The target is ribosome-binding factor A from Fokinia.

Target sequence: MYNHYFKGQAPSNRQAMLAKAIRNEIALLAVRGELLEYGISGEEVTITGSNISRDLKNASVFVHINNFLNSKDSKENGNSAPYDLLLKNFENAKHFIRSKICAAMSMRYVPQLYFKRDHSIDALHEIDVVIRSLSN

Starting nanobody, numbered sequentially along the chain: EVQLVESGGGLVQAGGSLRLSCVASGIDISNHRMAWYRQPPGNERDWVATIMGFTTIEADSVKGRFTVSRDNAKNTLYLQMNSLEPEDTATYYCWDHKTNIWGQGTLVTVSS

All structures and binding changes here are computed predictions, and none has been measured.

## Mutant 1: positions 33, 54, 55 and 98

Four nanobody swaps come together: arginine 33 to valine, phenylalanine 54 to aspartate, threonine 55 to aspartate and lysine 98 to glutamine. Predicted binding is much weaker than for the starting design, with no reliable pose. Originally, Arg33 and Lys98 form salt bridges to the target's Glu43, Glu44 and Asp73, Thr55 hydrogen-bonds to its Asn89, and Phe54 grazes its Glu37. Removing positive charge and adding negative charge probably suits this acidic surface poorly, though no single swap can be blamed.

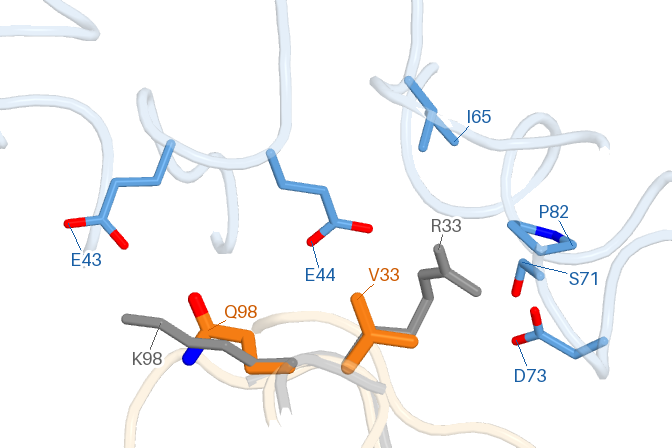
Arginine 33 to valine and lysine 98 to glutamine, overlaid on the earlier pose near Glu43, Glu44 and Asp73, with old side chains gray, new ones orange and target residues blue. These views use one predicted model apiece and draw its polar contacts as dashes; a bond that most other predictions lack is treated as absent in the text.

## Mutant 2: position 57

Changing isoleucine 57 to leucine in CDR2 is predicted to impair binding greatly. Ile57 rests against Ala81 and Leu85 on a target helix, whereas the mutant has no dependable placement. Both side chains are equally large and nonpolar, so branching may matter.

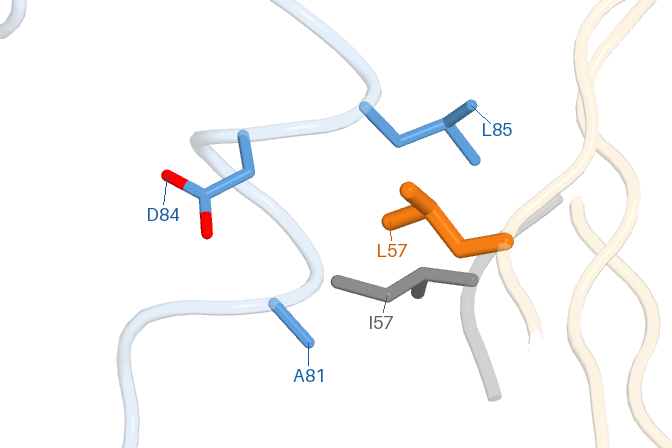
Isoleucine 57 to leucine beside the target's Ala81, Asp84 and Leu85.

## Mutant 3: position 95

With tryptophan 95 to tyrosine in CDR3, the nanobody is predicted to bind far worse. Trp95 lies against the target's loop residues Lys72 and Asp73. The smaller ring may cover them less well, but the new pose is too uncertain to tell.

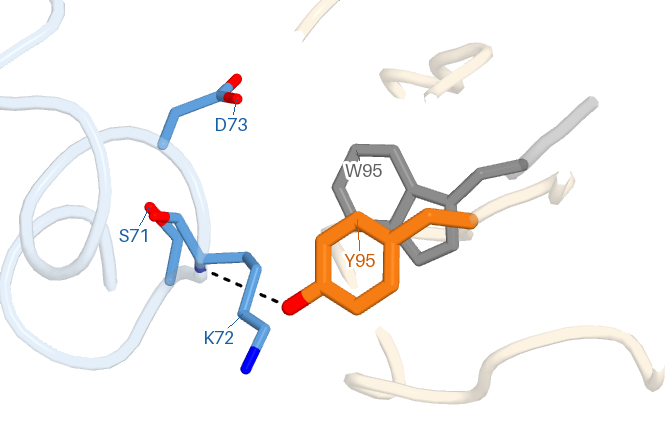
Tryptophan 95 to tyrosine near the target's Lys72 and Asp73.

## Mutant 4: position 100

Swapping asparagine 100 to lysine sharply reduces predicted binding and leaves the complex ill-defined. Asn100, in CDR3, only brushes the target's Lys72. A second positive charge there would plausibly be repelled.

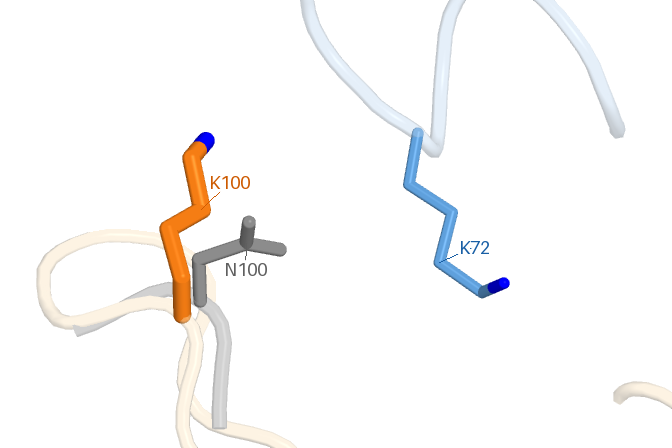
Asparagine 100 to lysine beside the target's Lys72.

## Mutant 5: position 100

Changing asparagine 100 to aspartate is predicted to improve binding, and this mutant becomes the current lead. The glancing contact with the target's Lys72 turns into close packing and a salt bridge, while framework Tyr37 gains contact with the target's Glu76. The opposite outcomes for lysine and aspartate suggest that charge matters here.

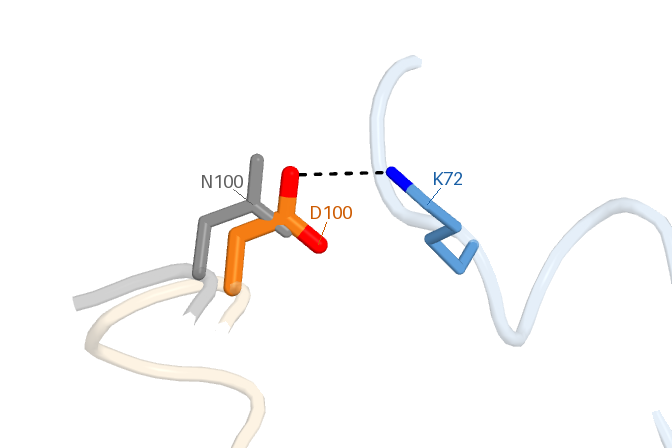
Asparagine 100 to aspartate beside the target's Lys72.

## Mutant 6: positions 31, 50, 57 and 100

This mutant combines asparagine 31 to alanine, threonine 50 to aspartate, isoleucine 57 to tyrosine and aspartate 100 to serine. It is predicted to bind much more weakly than the current lead and has no trustworthy pose. Serine cannot keep the salt bridge to the target's Lys72, and the other swaps alter residues touching its nonpolar Leu36, Ala81 and Leu85. Placing a charge against Leu85 could be costly, but the effects cannot be separated.

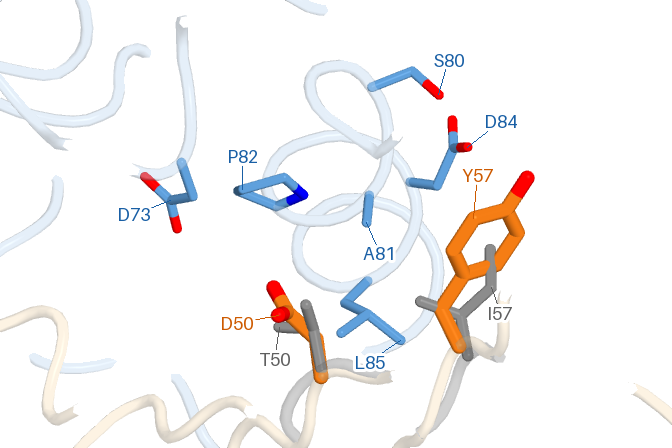
Isoleucine 57 to tyrosine and threonine 50 to aspartate, overlaid on the earlier pose near the target's Ala81, Pro82 and Leu85.

## Mutant 7: position 95

Predicted binding falls steeply with tryptophan 95 to histidine, and the placement becomes unreliable. Like tyrosine, histidine offers less ring surface to the target's Lys72 and Asp73, which may explain both results.

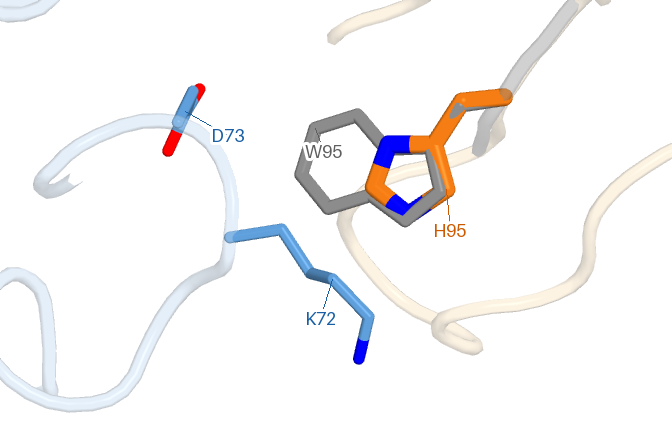
Tryptophan 95 to histidine, overlaid on the earlier pose near the target's Lys72 and Asp73.

## Mutant 8: position 52

The CDR2 swap methionine 52 to phenylalanine is predicted to impair binding severely. Met52 nestles among the target's Pro82, Leu85 and Leu86, and its backbone hydrogen-bonds to Asn89. No clear pose emerges for the mutant, perhaps because a rigid ring fits these surroundings less easily than a flexible chain.

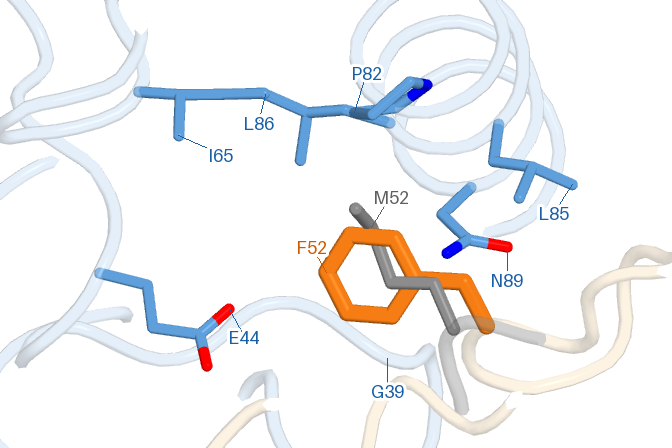
Methionine 52 to phenylalanine near the target's Pro82, Leu85, Leu86 and Asn89.

## Mutant 9: position 98

Changing lysine 98 to tyrosine in CDR3 makes predicted binding much weaker, with no settled pose. Tyrosine cannot reproduce the salt bridge to the target's Glu43 and apparently offers nothing to compensate.

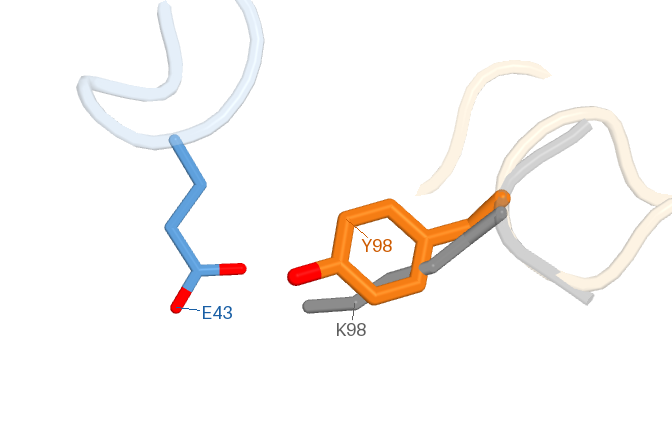
Lysine 98 to tyrosine, overlaid on the earlier pose near the target's Glu43.

## Mutant 10: position 98

With lysine 98 to threonine, predicted binding is greatly reduced and the pose is again doubtful. Threonine lacks the charge to pair with the target's Glu43 and may be too short to pack there instead.

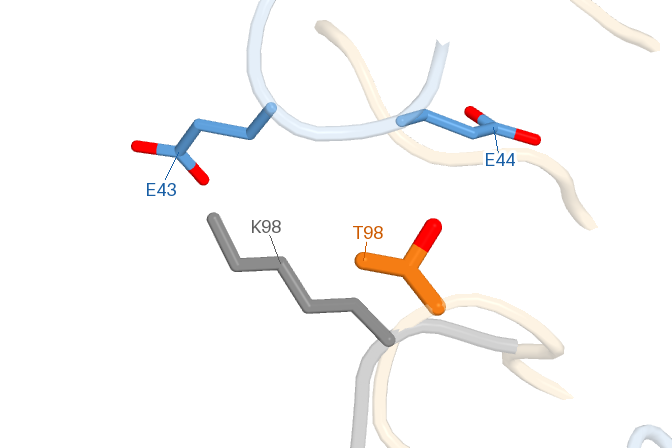
Lysine 98 to threonine, overlaid on the earlier pose near the target's Glu43 and Glu44.

## Mutant 11: position 95

The swap tryptophan 95 to tyrosine returns, now alongside Asp100, and the mutant is predicted to bind far worse than the current lead. No reliable complex forms, so the added salt bridge seems unable to offset losing tryptophan against the target's Lys72 and Asp73.

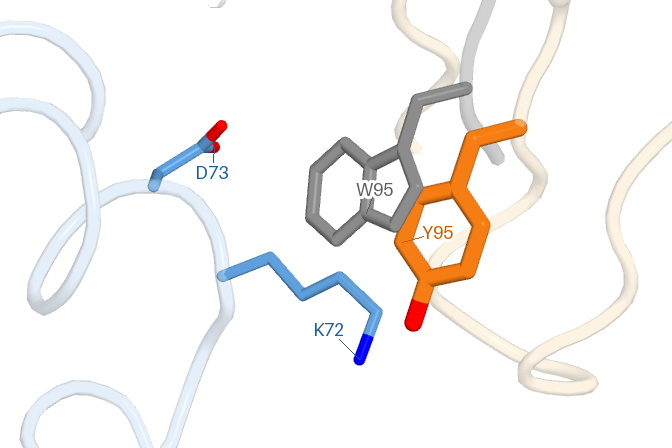
Tryptophan 95 to tyrosine beside the target's Lys72 and Asp73.

## Mutant 12: position 50

Swapping threonine 50 to valine in CDR2 is predicted to impair binding heavily and leaves the pose uncertain. Thr50 touches the target's Leu85, which should suit a nonpolar residue of the same shape. The contacts do not explain this result.

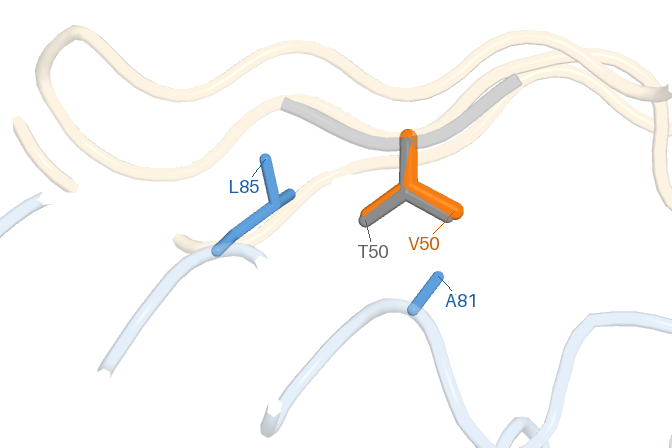
Threonine 50 to valine, overlaid on the earlier pose near the target's Ala81 and Leu85.

## Mutant 13: position 33

Predicted binding is far weaker with arginine 33 to asparagine in CDR1, and no convincing pose remains. Arg33 forms salt bridges with the target's Glu44 and Asp73 and lies against Pro82. Short, neutral and polar, asparagine probably replaces neither the charge pairing nor the packing.

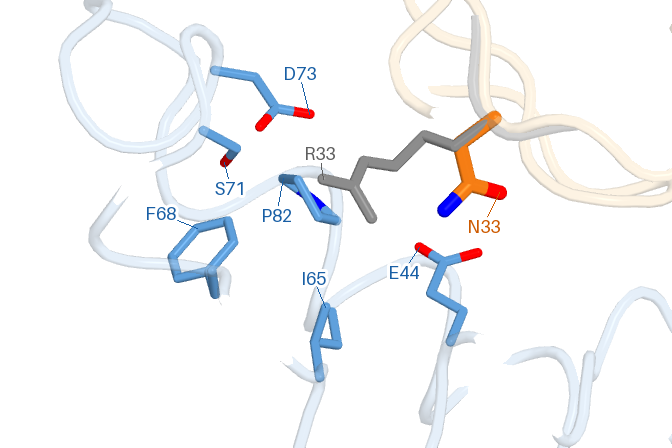
Arginine 33 to asparagine, overlaid on the earlier pose near the target's Glu44, Asp73 and Pro82.

## Mutant 14: position 31

With asparagine 31 to tyrosine in CDR1, the nanobody is predicted to bind more tightly, and this becomes the current lead. Asn31 touches only the target's Leu36, while Tyr31 also reaches Glu37. The ring likely helps by covering more of that helix.

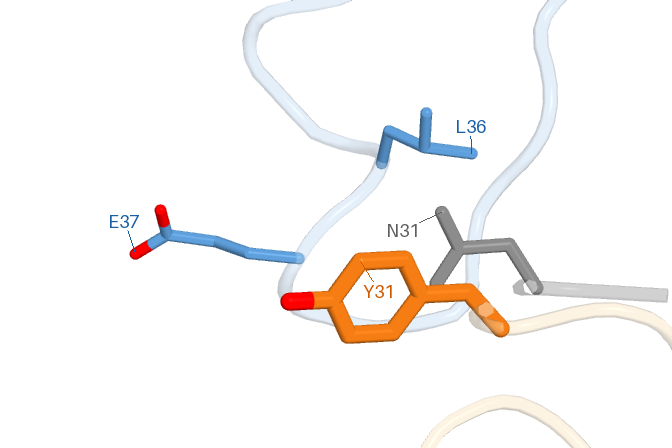
Asparagine 31 to tyrosine beside the target's Leu36 and Glu37.

## Mutant 15: position 57

Changing isoleucine 57 to alanine leaves predicted binding essentially unchanged, so the current lead keeps isoleucine. Alanine loses the target's Ala81 but still touches Leu85. Bulk therefore seems dispensable here, and leucine's earlier result may reflect an awkward shape or the different background.

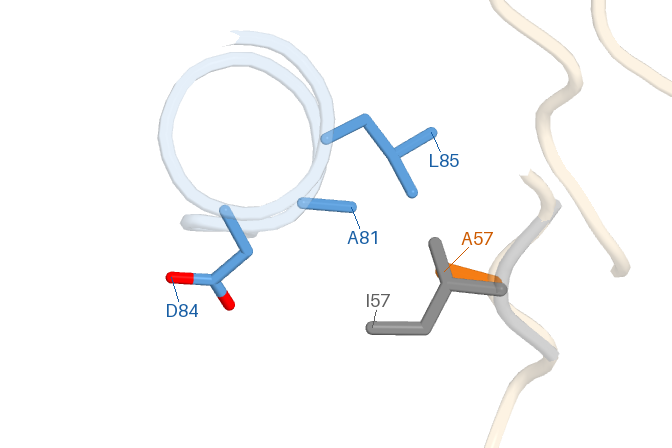
Isoleucine 57 to alanine near the target's Ala81 and Leu85.

## Mutant 16: position 52

Repeated alongside Tyr31, methionine 52 to phenylalanine again makes predicted binding much weaker. This time the pose is defined. Phe52 keeps methionine's contacts and adds the target's Glu44, while the nanobody's Phe54 settles against the target's Glu37. These contacts do not account for the loss, although a ring pressed against a carboxylate may be unfavorable.

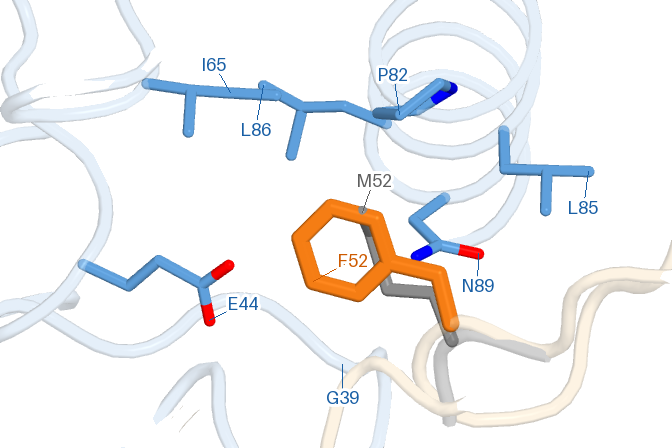
Methionine 52 to phenylalanine near the target's Glu44, Pro82, Leu85 and Leu86.

## Mutant 17: positions 32, 33, 52 and 98

The swaps are histidine 32 to lysine, arginine 33 to leucine, methionine 52 to phenylalanine and lysine 98 to leucine. Together they are predicted to improve binding, and all four enter the current lead.

Where His32 made no steady contact, Lys32 lies against the target's Glu44 and takes over the salt bridge to Glu43 from position 98. Leu98 packs against both glutamates. Leu33 gives up arginine's salt bridge to Asp73 but keeps Pro82, reaches Ile65 on a target strand and hydrogen-bonds to Glu44 through its backbone. Phe52 trades Pro82 for Ile65 while holding Leu85, Leu86 and Asn89.

Elsewhere in the nanobody, Tyr37 leaves the target's Glu76 and hydrogen-bonds to Asp73, Trp47 gains Gly78, Thr50 gains Ala81, and Trp95 loses Lys72 and Asp73. Moving the positive charge may free positions 33 and 52 to form a joint hydrophobic cluster, which would explain why phenylalanine is now accommodated. No swap can be credited alone.

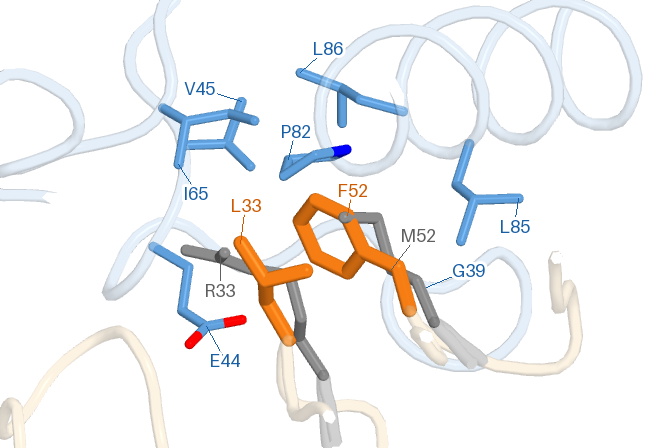
Methionine 52 to phenylalanine and arginine 33 to leucine near the target's Glu44, Ile65, Pro82, Leu85 and Leu86.

## Mutant 18: positions 30, 33, 52 and 55

This mutant carries serine 30 to lysine, leucine 33 to tryptophan, phenylalanine 52 to leucine and threonine 55 to serine. It is predicted to bind far worse and is not kept. Position 30 makes no steady contact either way. Trp33 adds the target's Phe68, Leu52 trades Ile65 for Pro82, and Ser55 keeps the hydrogen bond to Asn89 while touching Leu85.

The nanobody's Tyr31 and His97 gain contacts too, but Trp47 and Thr50 both lose the target's Ala81, and Thr50 also loses Leu85. Bulky tryptophan may tilt the nanobody off that helix, though the four swaps cannot be disentangled.

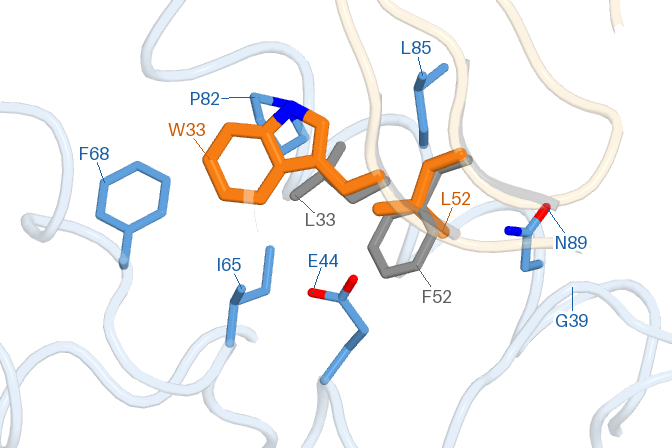
Phenylalanine 52 to leucine and leucine 33 to tryptophan near the target's Ile65, Phe68, Pro82 and Leu85.

## What the predictions favor

Mutant 17 is best overall, with a confidently modelled interface and much stronger predicted binding than the start. It carries Tyr31, Lys32, Leu33, Phe52, Leu98 and Asp100.

Final sequence: EVQLVESGGGLVQAGGSLRLSCVASGIDISYKLMAWYRQPPGNERDWVATIFGFTTIEADSVKGRFTVSRDNAKNTLYLQMNSLEPEDTATYYCWDHLTDIWGQGTLVTVSS

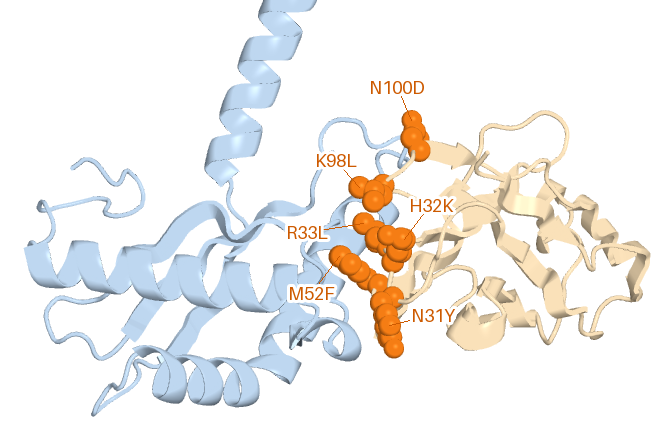
The final complex, with the target pale blue, the nanobody pale orange and side chains that differ from the start as orange spheres.

The predictions favor close coverage of the target's nonpolar surface at Ile65, Ala81, Pro82, Leu85 and Leu86. The nanobody supplies this with an aliphatic Leu33 and an aromatic Phe52, flanked by Trp47, Thr50 and Ile57. Thr55 and the backbone of residue 52 anchor the target's Asn89, and a ring at position 31 suits its Leu36 and Glu37.

The target's acidic Glu43 and Glu44 favor a positive partner, either Lys98 or, in the final arrangement, Lys32 with Leu98 packed alongside. The target's Asp73 takes a hydrogen bond from Tyr37, and its Lys72 rests on Trp102. Aspartate is preferred at nanobody position 100, although its salt bridge is not a steady part of the final interface.

The predictions argue against lysine at 100, valine at 50, leucine at 57 and smaller rings at 95, though all were tested on earlier leads, before Trp95 lost its contacts. They also disfavor removing the charge at 33 or 98 without a replacement, or introducing Phe52 alone. Above all, they favor changing neighboring residues together so that charge pairing and packing on the Ala81 to Asn89 helix both survive.